Researcher: The target is a SnoaL-like domain-containing protein from Actinomycetes: MTDAVTDAPTQQTAEAEVTAVVVAMYRALGDRAAFDAHLHPEITIWESDADALLHGLTALDELRDVRRERGADGPAPTSVGPEEIRADVWGDVAVVRYLLRATFPAPTADERFRVTDVLRREQTWRIVHHHAEKLA

The starting antibody Fv is: VH: QVQLVQSGAEVKKPGSSVKVSCKASGYTFSDHNIHWVRQAPGQGLEWMGIIHPGDSITYYNQRFKGRVTITADESTSTAYMELSSLRSEDTAVYYCARISPYQEAFAYWGQGTLVTVSS VL: DIVMTQTPLSLSVTPGQPASISCRSSQSLSRSSRIPLLHWYLQKPGQSPQLLIYKGSKRASGVPDRFSGSGSGTDFTLKISRVEAEDVGVYYCMQGLELSLTFGQGTKLEIK

Folding the sequences together gives this model.
Amino acid sequence: MTDAVTDAPTQQTAEAEVTAVVVAMYRALGDRAAFDAHLHPEITIWESDADALLHGLTALDELRDVRRERGADGPAPTSVGPEEIRADVWGDVAVVRYLLRATFPAPTADERFRVTDVLRREQTWRIVHHHAEKLA
Amino acid sequence: QVQLVQSGAEVKKPGSSVKVSCKASGYTFSDHNIHWVRQAPGQGLEWMGIIHPGDSITYYNQRFKGRVTITADESTSTAYMELSSLRSEDTAVYYCARISPYQEAFAYWGQGTLVTVSS
Amino acid sequence: DIVMTQTPLSLSVTPGQPASISCRSSQSLSRSSRIPLLHWYLQKPGQSPQLLIYKGSKRASGVPDRFSGSGSGTDFTLKISRVEAEDVGVYYCMQGLELSLTFGQGTKLEIK
Repeated sequence: MTDAVTDAPTQQTAEAEVTAVVVAMYRALGDRAAFDAHLHPEITIWESDADALLHGLTALDELRDVRRERGADGPAPTSVGPEEIRADVWGDVAVVRYLLRATFPAPTADERFRVTDVLRREQTWRIVHHHAEKLA
Repeated sequence: QVQLVQSGAEVKKPGSSVKVSCKASGYTFSDHNIHWVRQAPGQGLEWMGIIHPGDSITYYNQRFKGRVTITADESTSTAYMELSSLRSEDTAVYYCARISPYQEAFAYWGQGTLVTVSS
Repeated sequence: DIVMTQTPLSLSVTPGQPASISCRSSQSLSRSSRIPLLHWYLQKPGQSPQLLIYKGSKRASGVPDRFSGSGSGTDFTLKISRVEAEDVGVYYCMQGLELSLTFGQGTKLEIK
């Protein structure tokens, strides 16, 4: 391996890195601290069930609490994961787009979302903006 | 039923390394992180690190910087924690543990593995 | 790291009497105003820790209702309304909010 002479990873290596962050985040779902470690503390978020832009992990936790209060009485998903991931990287900024599939116990149908994540590399890659739109 | 079964007790000399295993069953191994926690004799619990088995992404407690390595083998549903450059202070019971998604807390613990470091 | 501080570190309790254990965190354990990621574990002699209370106040499956958790922000309390012999062990609080996860020092409960 001779890429040690470059100051930055190759495009394909950088794309693999940011893809791995998104995959790892969803594999950590339900492990709050592990999931949130992939998010920048000042993340902004468009969620499909919130009208306002969320600012930071505090706003995300407030939405999580509101969802519980509404008595989100449906079954919990059995898996949640990204599909058809496409990443583009420009220096220390990346955009990752994917379909997110949530699978539920029968007879509840799968849910799918279009997702765009913007990431920034500081010491590690973290998501600085998340936009999720539920598909019909 | 979720079960975490760990390897047996070990006696090690200072300066060597130890690798403790944690075999998971009762769930899809790649879907949940494995955490490692240790407890020195008469002491409290100390979190060591975490691995996501599906992609081997790890995060370590900085107190162990450079000495702890956590790995996973999906084909055997087994996580491993290796601690190098052992000192007598590393004598402890080592636990693997898993978060329950609903509770967001450690609902599942291995039985613990005693590692004794002595000359 | 979030520092977790338990008091007292040791309790000696007559059977049937109440017990109370305090846990204080160096930072708020709920980013929202409502649900702290603060958990309590009991480690009985010779056993692995077991989950007792999660999210500040919720009892894990099989935990008797004489155990209750309360508190918010940085101050949390575990109460046992009537201590029984089977309650002997070391009680740990833990924050589940940020990596590295951190535990309190533990509170050893003994029967007098």

Modeller: All structures here are predicted, and every binding outcome is computed from them rather than measured.

Researcher: Numbering each chain sequentially, the first variant swaps light-chain Leu37 to Thr. The leucine rests against target Arg32. What happens?

Modeller: Predicted binding is about the same, so the starting design remains the reference. Threonine still reaches Arg32, which suggests a smaller side chain can do this job.

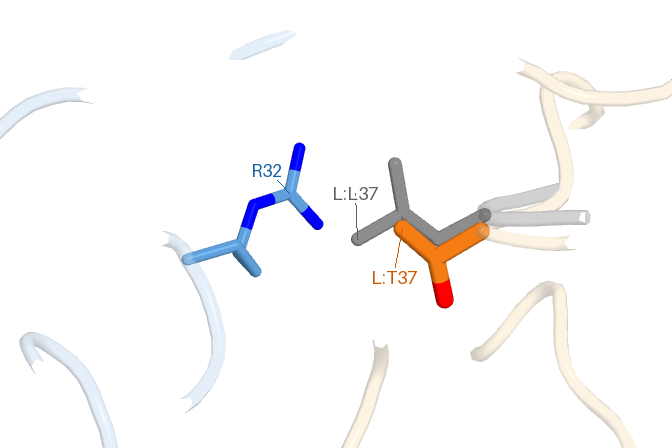
Light-chain Leu37 to Thr beside target Arg32, with the old side chain gray, the new one orange and target residues blue. Only one of the repeated predictions is pictured each time, with dashes for its possible hydrogen bonds; the text goes by what most predictions agree on, which may be fewer bonds.

Researcher: What about light-chain Gly96 to Tyr? The glycine only grazes target Arg32 and Ala33.

Modeller: Predicted affinity falls sharply. No reliable bound arrangement emerges, so there are no new contacts to interpret. There may simply be too little room for a ring.

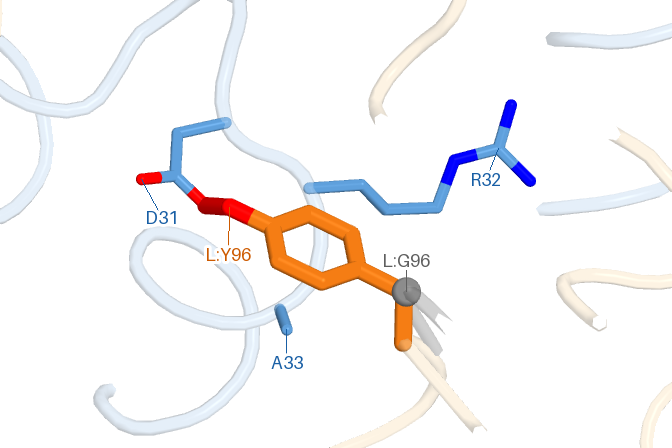
Light-chain Gly96 to Tyr, with target Asp31, Arg32 and Ala33.

Researcher: Next come two heavy-chain swaps, Gly54 to Val and Pro101 to Phe. The glycine brushes target Arg27, and the proline just reaches target Gly30.

Modeller: This variant is predicted to bind more tightly and becomes the reference. Phe101 lies against target Leu29, Gly30, Ala76 and Pro77, while Val54 still hardly meets Arg27. Heavy-chain Tyr59 also picks up target Ala37. Burying a ring between two target loops is a plausible reason, but neither swap appears alone, so the gain belongs to the pair.

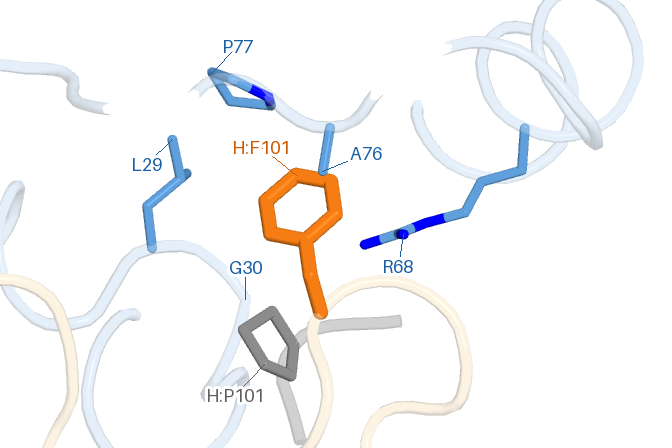
Heavy-chain Pro101 to Phe, with target Leu29, Gly30, Arg68, Ala76 and Pro77.

Researcher: And light-chain Gly96 to Lys? In this reference, the glycine skims target Ala33.

Modeller: Computed binding goes down. The lysine forms a salt bridge with target Asp31, and light-chain Lys58 gains one with target Glu69, so the contacts don't explain the loss. Since tyrosine also fares poorly, I infer that this position needs glycine's small size or backbone freedom.

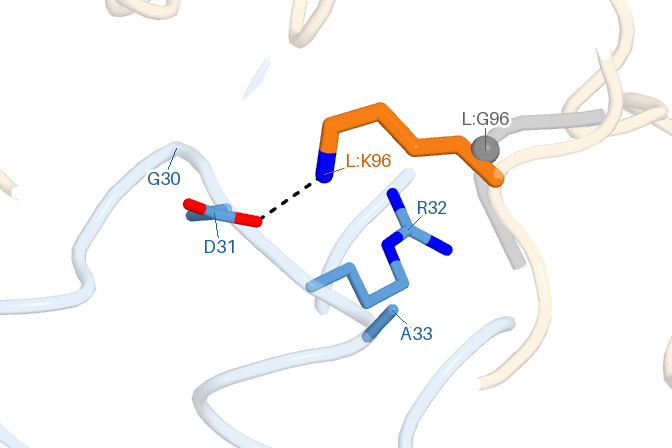
Light-chain Gly96 to Lys near target Gly30, Asp31, Arg32 and Ala33.

Researcher: Heavy-chain His52 sits against target Ala24 and Arg27. How does His52 to Phe fare?

Modeller: Predicted affinity rises, and the swap joins the reference. Phenylalanine contacts target Ala24, Ala34 and His38, a largely nonpolar patch that probably suits it better than the more polar histidine. Nearby, heavy-chain Val54 settles against target Val23 and Ala24, and heavy-chain Asp31 forms a salt bridge with target Arg27. Heavy-chain Asn33, however, loses its hydrogen bond to the target's own Asp31.

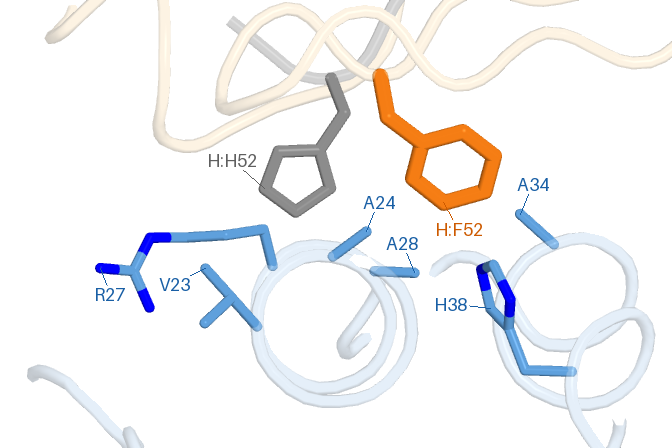
Heavy-chain His52 to Phe among target Ala24, Arg27, Ala34 and His38.

Researcher: Light-chain Ser32 touches target Asp61 and Glu62 and hydrogen-bonds to Asp65. What does Ser32 to Asn do?

Modeller: Computed binding holds steady, and the reference keeps serine. Asparagine makes only glancing contact with target Thr58 and Glu62, so the serine's hydrogen bond seems dispensable.

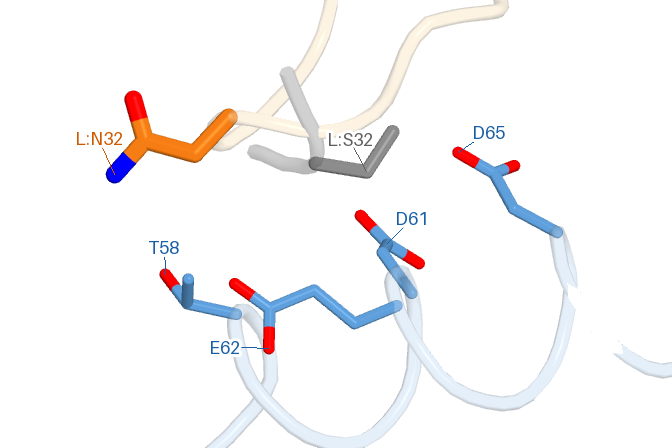
Light-chain Ser32 to Asn, with target Thr58, Asp61, Glu62 and Asp65.

Researcher: What about heavy-chain Asn33 to Pro? The asparagine now has only faint contact with target Arg27, Ala28, Asp31 and Ala34.

Modeller: Predicted binding is stronger, making this the reference. Proline nestles against target Ala28. Elsewhere in the heavy chain, Ser30 hydrogen-bonds to target Arg27, His32 meets target Leu29, and Ile50 meets target Ala34. With its hydrogen bond already gone, asparagine probably offers little, whereas proline supplies a compact nonpolar surface and may steady the loop.

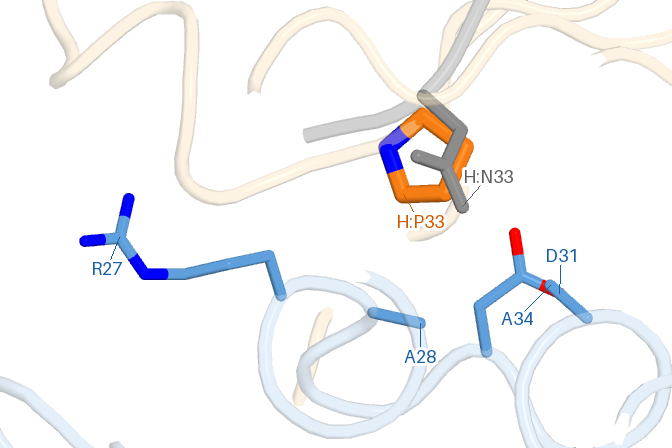
Heavy-chain Asn33 to Pro near target Arg27, Ala28, Asp31 and Ala34.

Researcher: Now take heavy-chain Phe52 to Leu with heavy-chain Ile99 to Met. The ring covers target Ala24, Ala34 and His38, and the isoleucine leans on target Asp31.

Modeller: The pair is predicted to bind more weakly. Methionine still touches Asp31, but leucine keeps only Ala24, and heavy-chain His32 and Ile50 lose their contacts with target Leu29 and Ala34. Poorer coverage without the ring could be responsible, though the two swaps' effects can't be separated.

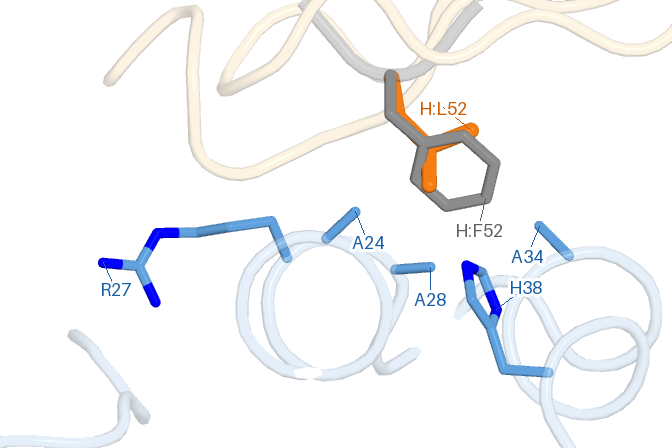
Heavy-chain Phe52 to Leu, with target Ala24, Ala34 and His38.

Researcher: What of heavy-chain Ile99 to Gly alone, at that same contact with target Asp31?

Modeller: Computed binding goes down steeply. Glycine has no consistent contact with the target, and heavy-chain His32 again loses target Leu29. Removing the side chain probably leaves a cavity and may loosen the loop.

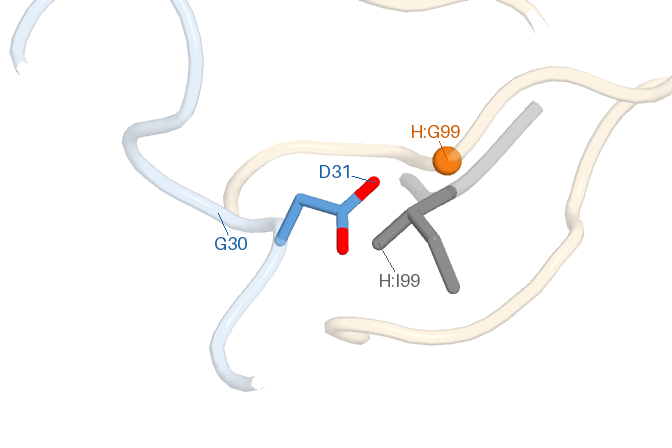
Heavy-chain Ile99 to Gly beside target Gly30 and Asp31.

Researcher: Heavy-chain Tyr59 lies against target Ala37 and His38, hydrogen-bonding to the latter. What follows from Tyr59 to Val?

Modeller: Predicted affinity is essentially unchanged, and the reference stands. Valine makes no lasting target contact, while light-chain Ser33 takes over from Ser32 in bonding to target Asp65. The tyrosine's contacts apparently matter less than their appearance suggests.

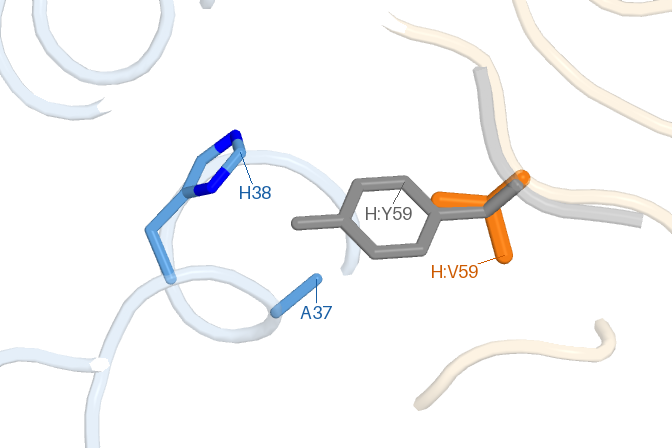
Heavy-chain Tyr59 to Val, with target Ala37 and His38.

Researcher: Suppose heavy-chain Phe52 to Leu comes with light-chain Arg31 to Ser. Phe52 touches target Ala24, Ala34 and His38. Arg31 forms salt bridges with target Asp36 and Asp61 and lies along Leu57 and Thr58, though close to the like-charged Arg64.

Modeller: Predicted binding is far weaker. Serine scarcely reaches target Thr58 and both salt bridges vanish, while leucine touches target Ala24 and Ala28. Losing the charge pairing probably adds to the cost of losing the ring, but no variant isolates either swap.

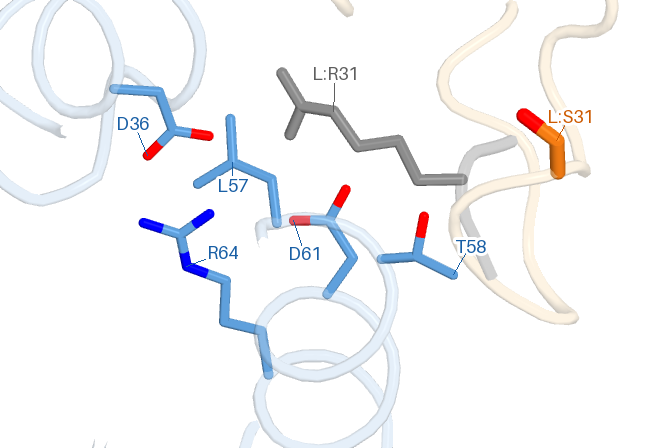
Light-chain Arg31 to Ser among target Asp36, Leu57, Thr58, Asp61 and Arg64.

Researcher: How about Asp55 to Tyr and Tyr102 to Phe, both heavy-chain? Asp55 touches target Ala20, and Tyr102 rests on target Ala76 and hydrogen-bonds to its backbone.

Modeller: There is little change in computed binding, so neither is carried forward. Tyr55 reaches target Val23 as well as Ala20, and Phe102 stays on Ala76 without the hydrogen bond. Both swaps may be neutral, or their effects may cancel.

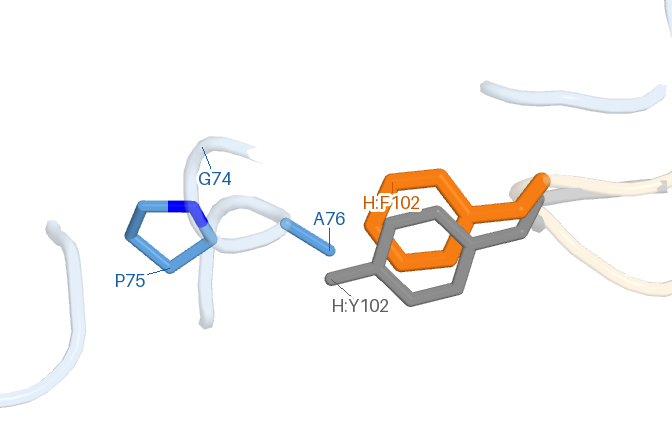
Heavy-chain Tyr102 to Phe near target Gly74, Pro75 and Ala76.

Researcher: And heavy-chain Ser30 to Ala with light-chain Ser32 to Pro? Those serines hydrogen-bond to target Arg27 and Asp65, respectively.

Modeller: Predicted affinity stays about level, leaving the reference as it is. Alanine only brushes Arg27, and proline sits against target Thr58 and Glu62. New hydrogen bonds may compensate: light-chain Ser33 bonds to target Asp65, and the backbones of heavy-chain Asp31 and target Leu29 pair up.

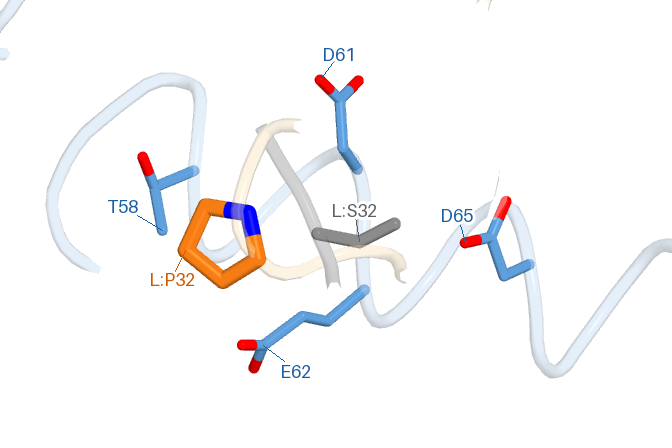
Light-chain Ser32 to Pro, with target Thr58, Asp61, Glu62 and Asp65.

Researcher: Heavy-chain Val54 contacts target Val23, Ala24 and Arg27. What does Val54 to Glu give?

Modeller: Predicted affinity falls. Glutamate makes a salt bridge with Arg27, but the nonpolar contacts go, as does the hydrogen bond from heavy-chain Ser30 to that arginine. The charge pair probably doesn't repay the lost packing, especially as Arg27 already has an acidic partner in the reference.

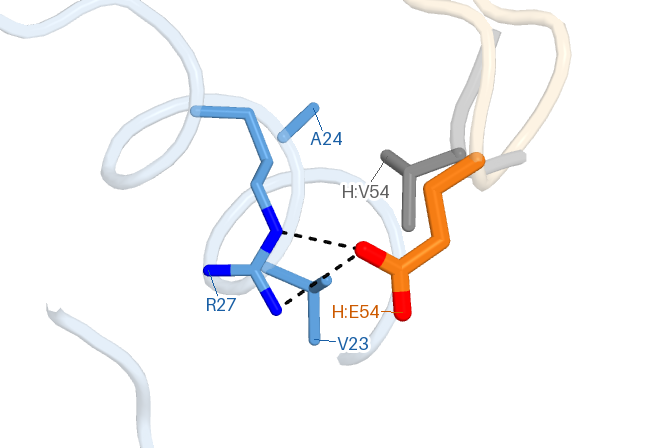
Heavy-chain Val54 to Glu beside target Val23, Ala24 and Arg27.

Researcher: What about heavy-chain Pro33 to Arg, where the proline meets target Ala28?

Modeller: This variant is predicted to bind much more weakly, and its placement on the target is too uncertain to read contacts from. A long, charged side chain probably fits badly in a space that accommodates proline or asparagine.

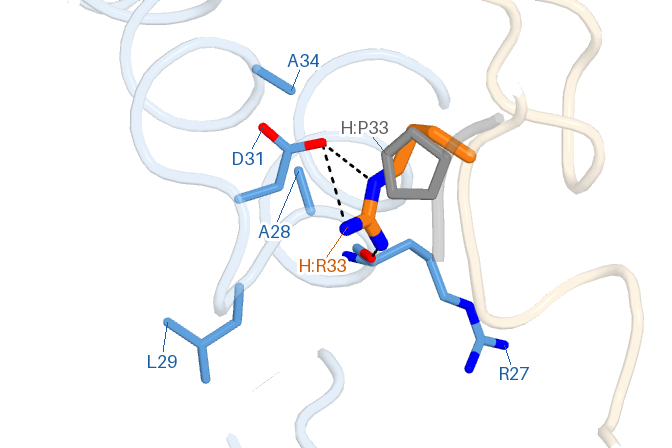
Heavy-chain Pro33 to Arg, with target Arg27, Ala28, Leu29, Asp31 and Ala34.

Researcher: Heavy-chain Ile50 touches target Ala34. How does Ile50 to Leu compare?

Modeller: Computed binding is much the same, so isoleucine stays. Leucine keeps the Ala34 contact, suggesting that either nonpolar shape serves.

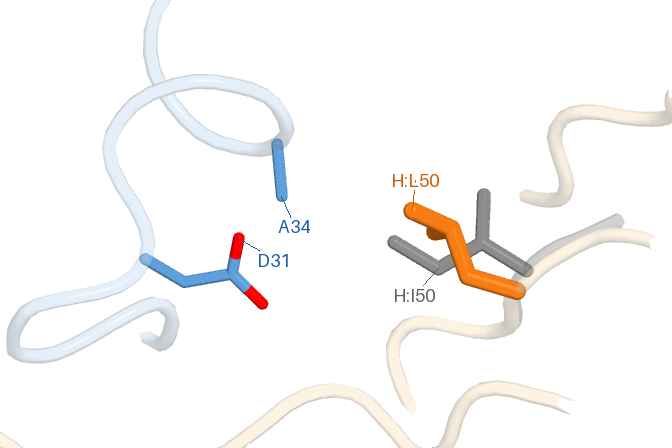
Heavy-chain Ile50 to Leu near target Asp31 and Ala34.

Researcher: Which design is best overall?

Modeller: The reference carrying heavy-chain Asn33 to Pro, His52 to Phe, Gly54 to Val and Pro101 to Phe, with the light chain unchanged. Its predicted binding is far stronger than the starting design's, and its interface is modelled with confidence. Its sequence is: VH: QVQLVQSGAEVKKPGSSVKVSCKASGYTFSDHPIHWVRQAPGQGLEWMGIIFPVDSITYYNQRFKGRVTITADESTSTAYMELSSLRSEDTAVYYCARISFYQEAFAYWGQGTLVTVSS VL: DIVMTQTPLSLSVTPGQPASISCRSSQSLSRSSRIPLLHWYLQKPGQSPQLLIYKGSKRASGVPDRFSGSGSGTDFTLKISRVEAEDVGVYYCMQGLELSLTFGQGTKLEIK

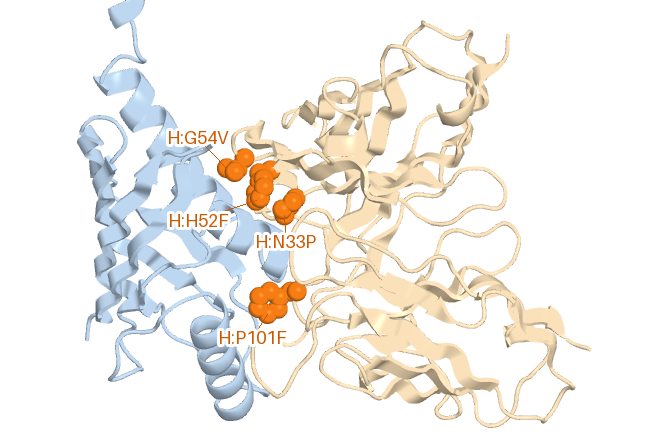
The whole final complex, with the target pale blue, the binder pale orange and side chains that differ from the start as orange spheres.

Researcher: So what does this target want from a binder?

Modeller: The predictions favor close nonpolar packing by the heavy chain: a compact Pro33 on target Ala28, an aromatic Phe52 across target Ala24, Ala34 and His38, and a space-filling Ile99 against target Asp31. They also favor, as a pair, heavy-chain Val54 beside target Val23 and Ala24 and heavy-chain Phe101 among target Leu29, Ala76 and Pro77. On the light chain, they support keeping Gly96 and probably the positive Arg31 between target Asp36 and Asp61.

Light-chain positions 32 and 37 and heavy-chain positions 50 and 59 tolerate the swaps tried, as do heavy-chain 30, 55 and 102 within paired swaps. The predictions argue against large side chains at light-chain 96 or heavy-chain 33, against emptying heavy-chain 99, and against trading the packing at heavy-chain 54 for a salt bridge.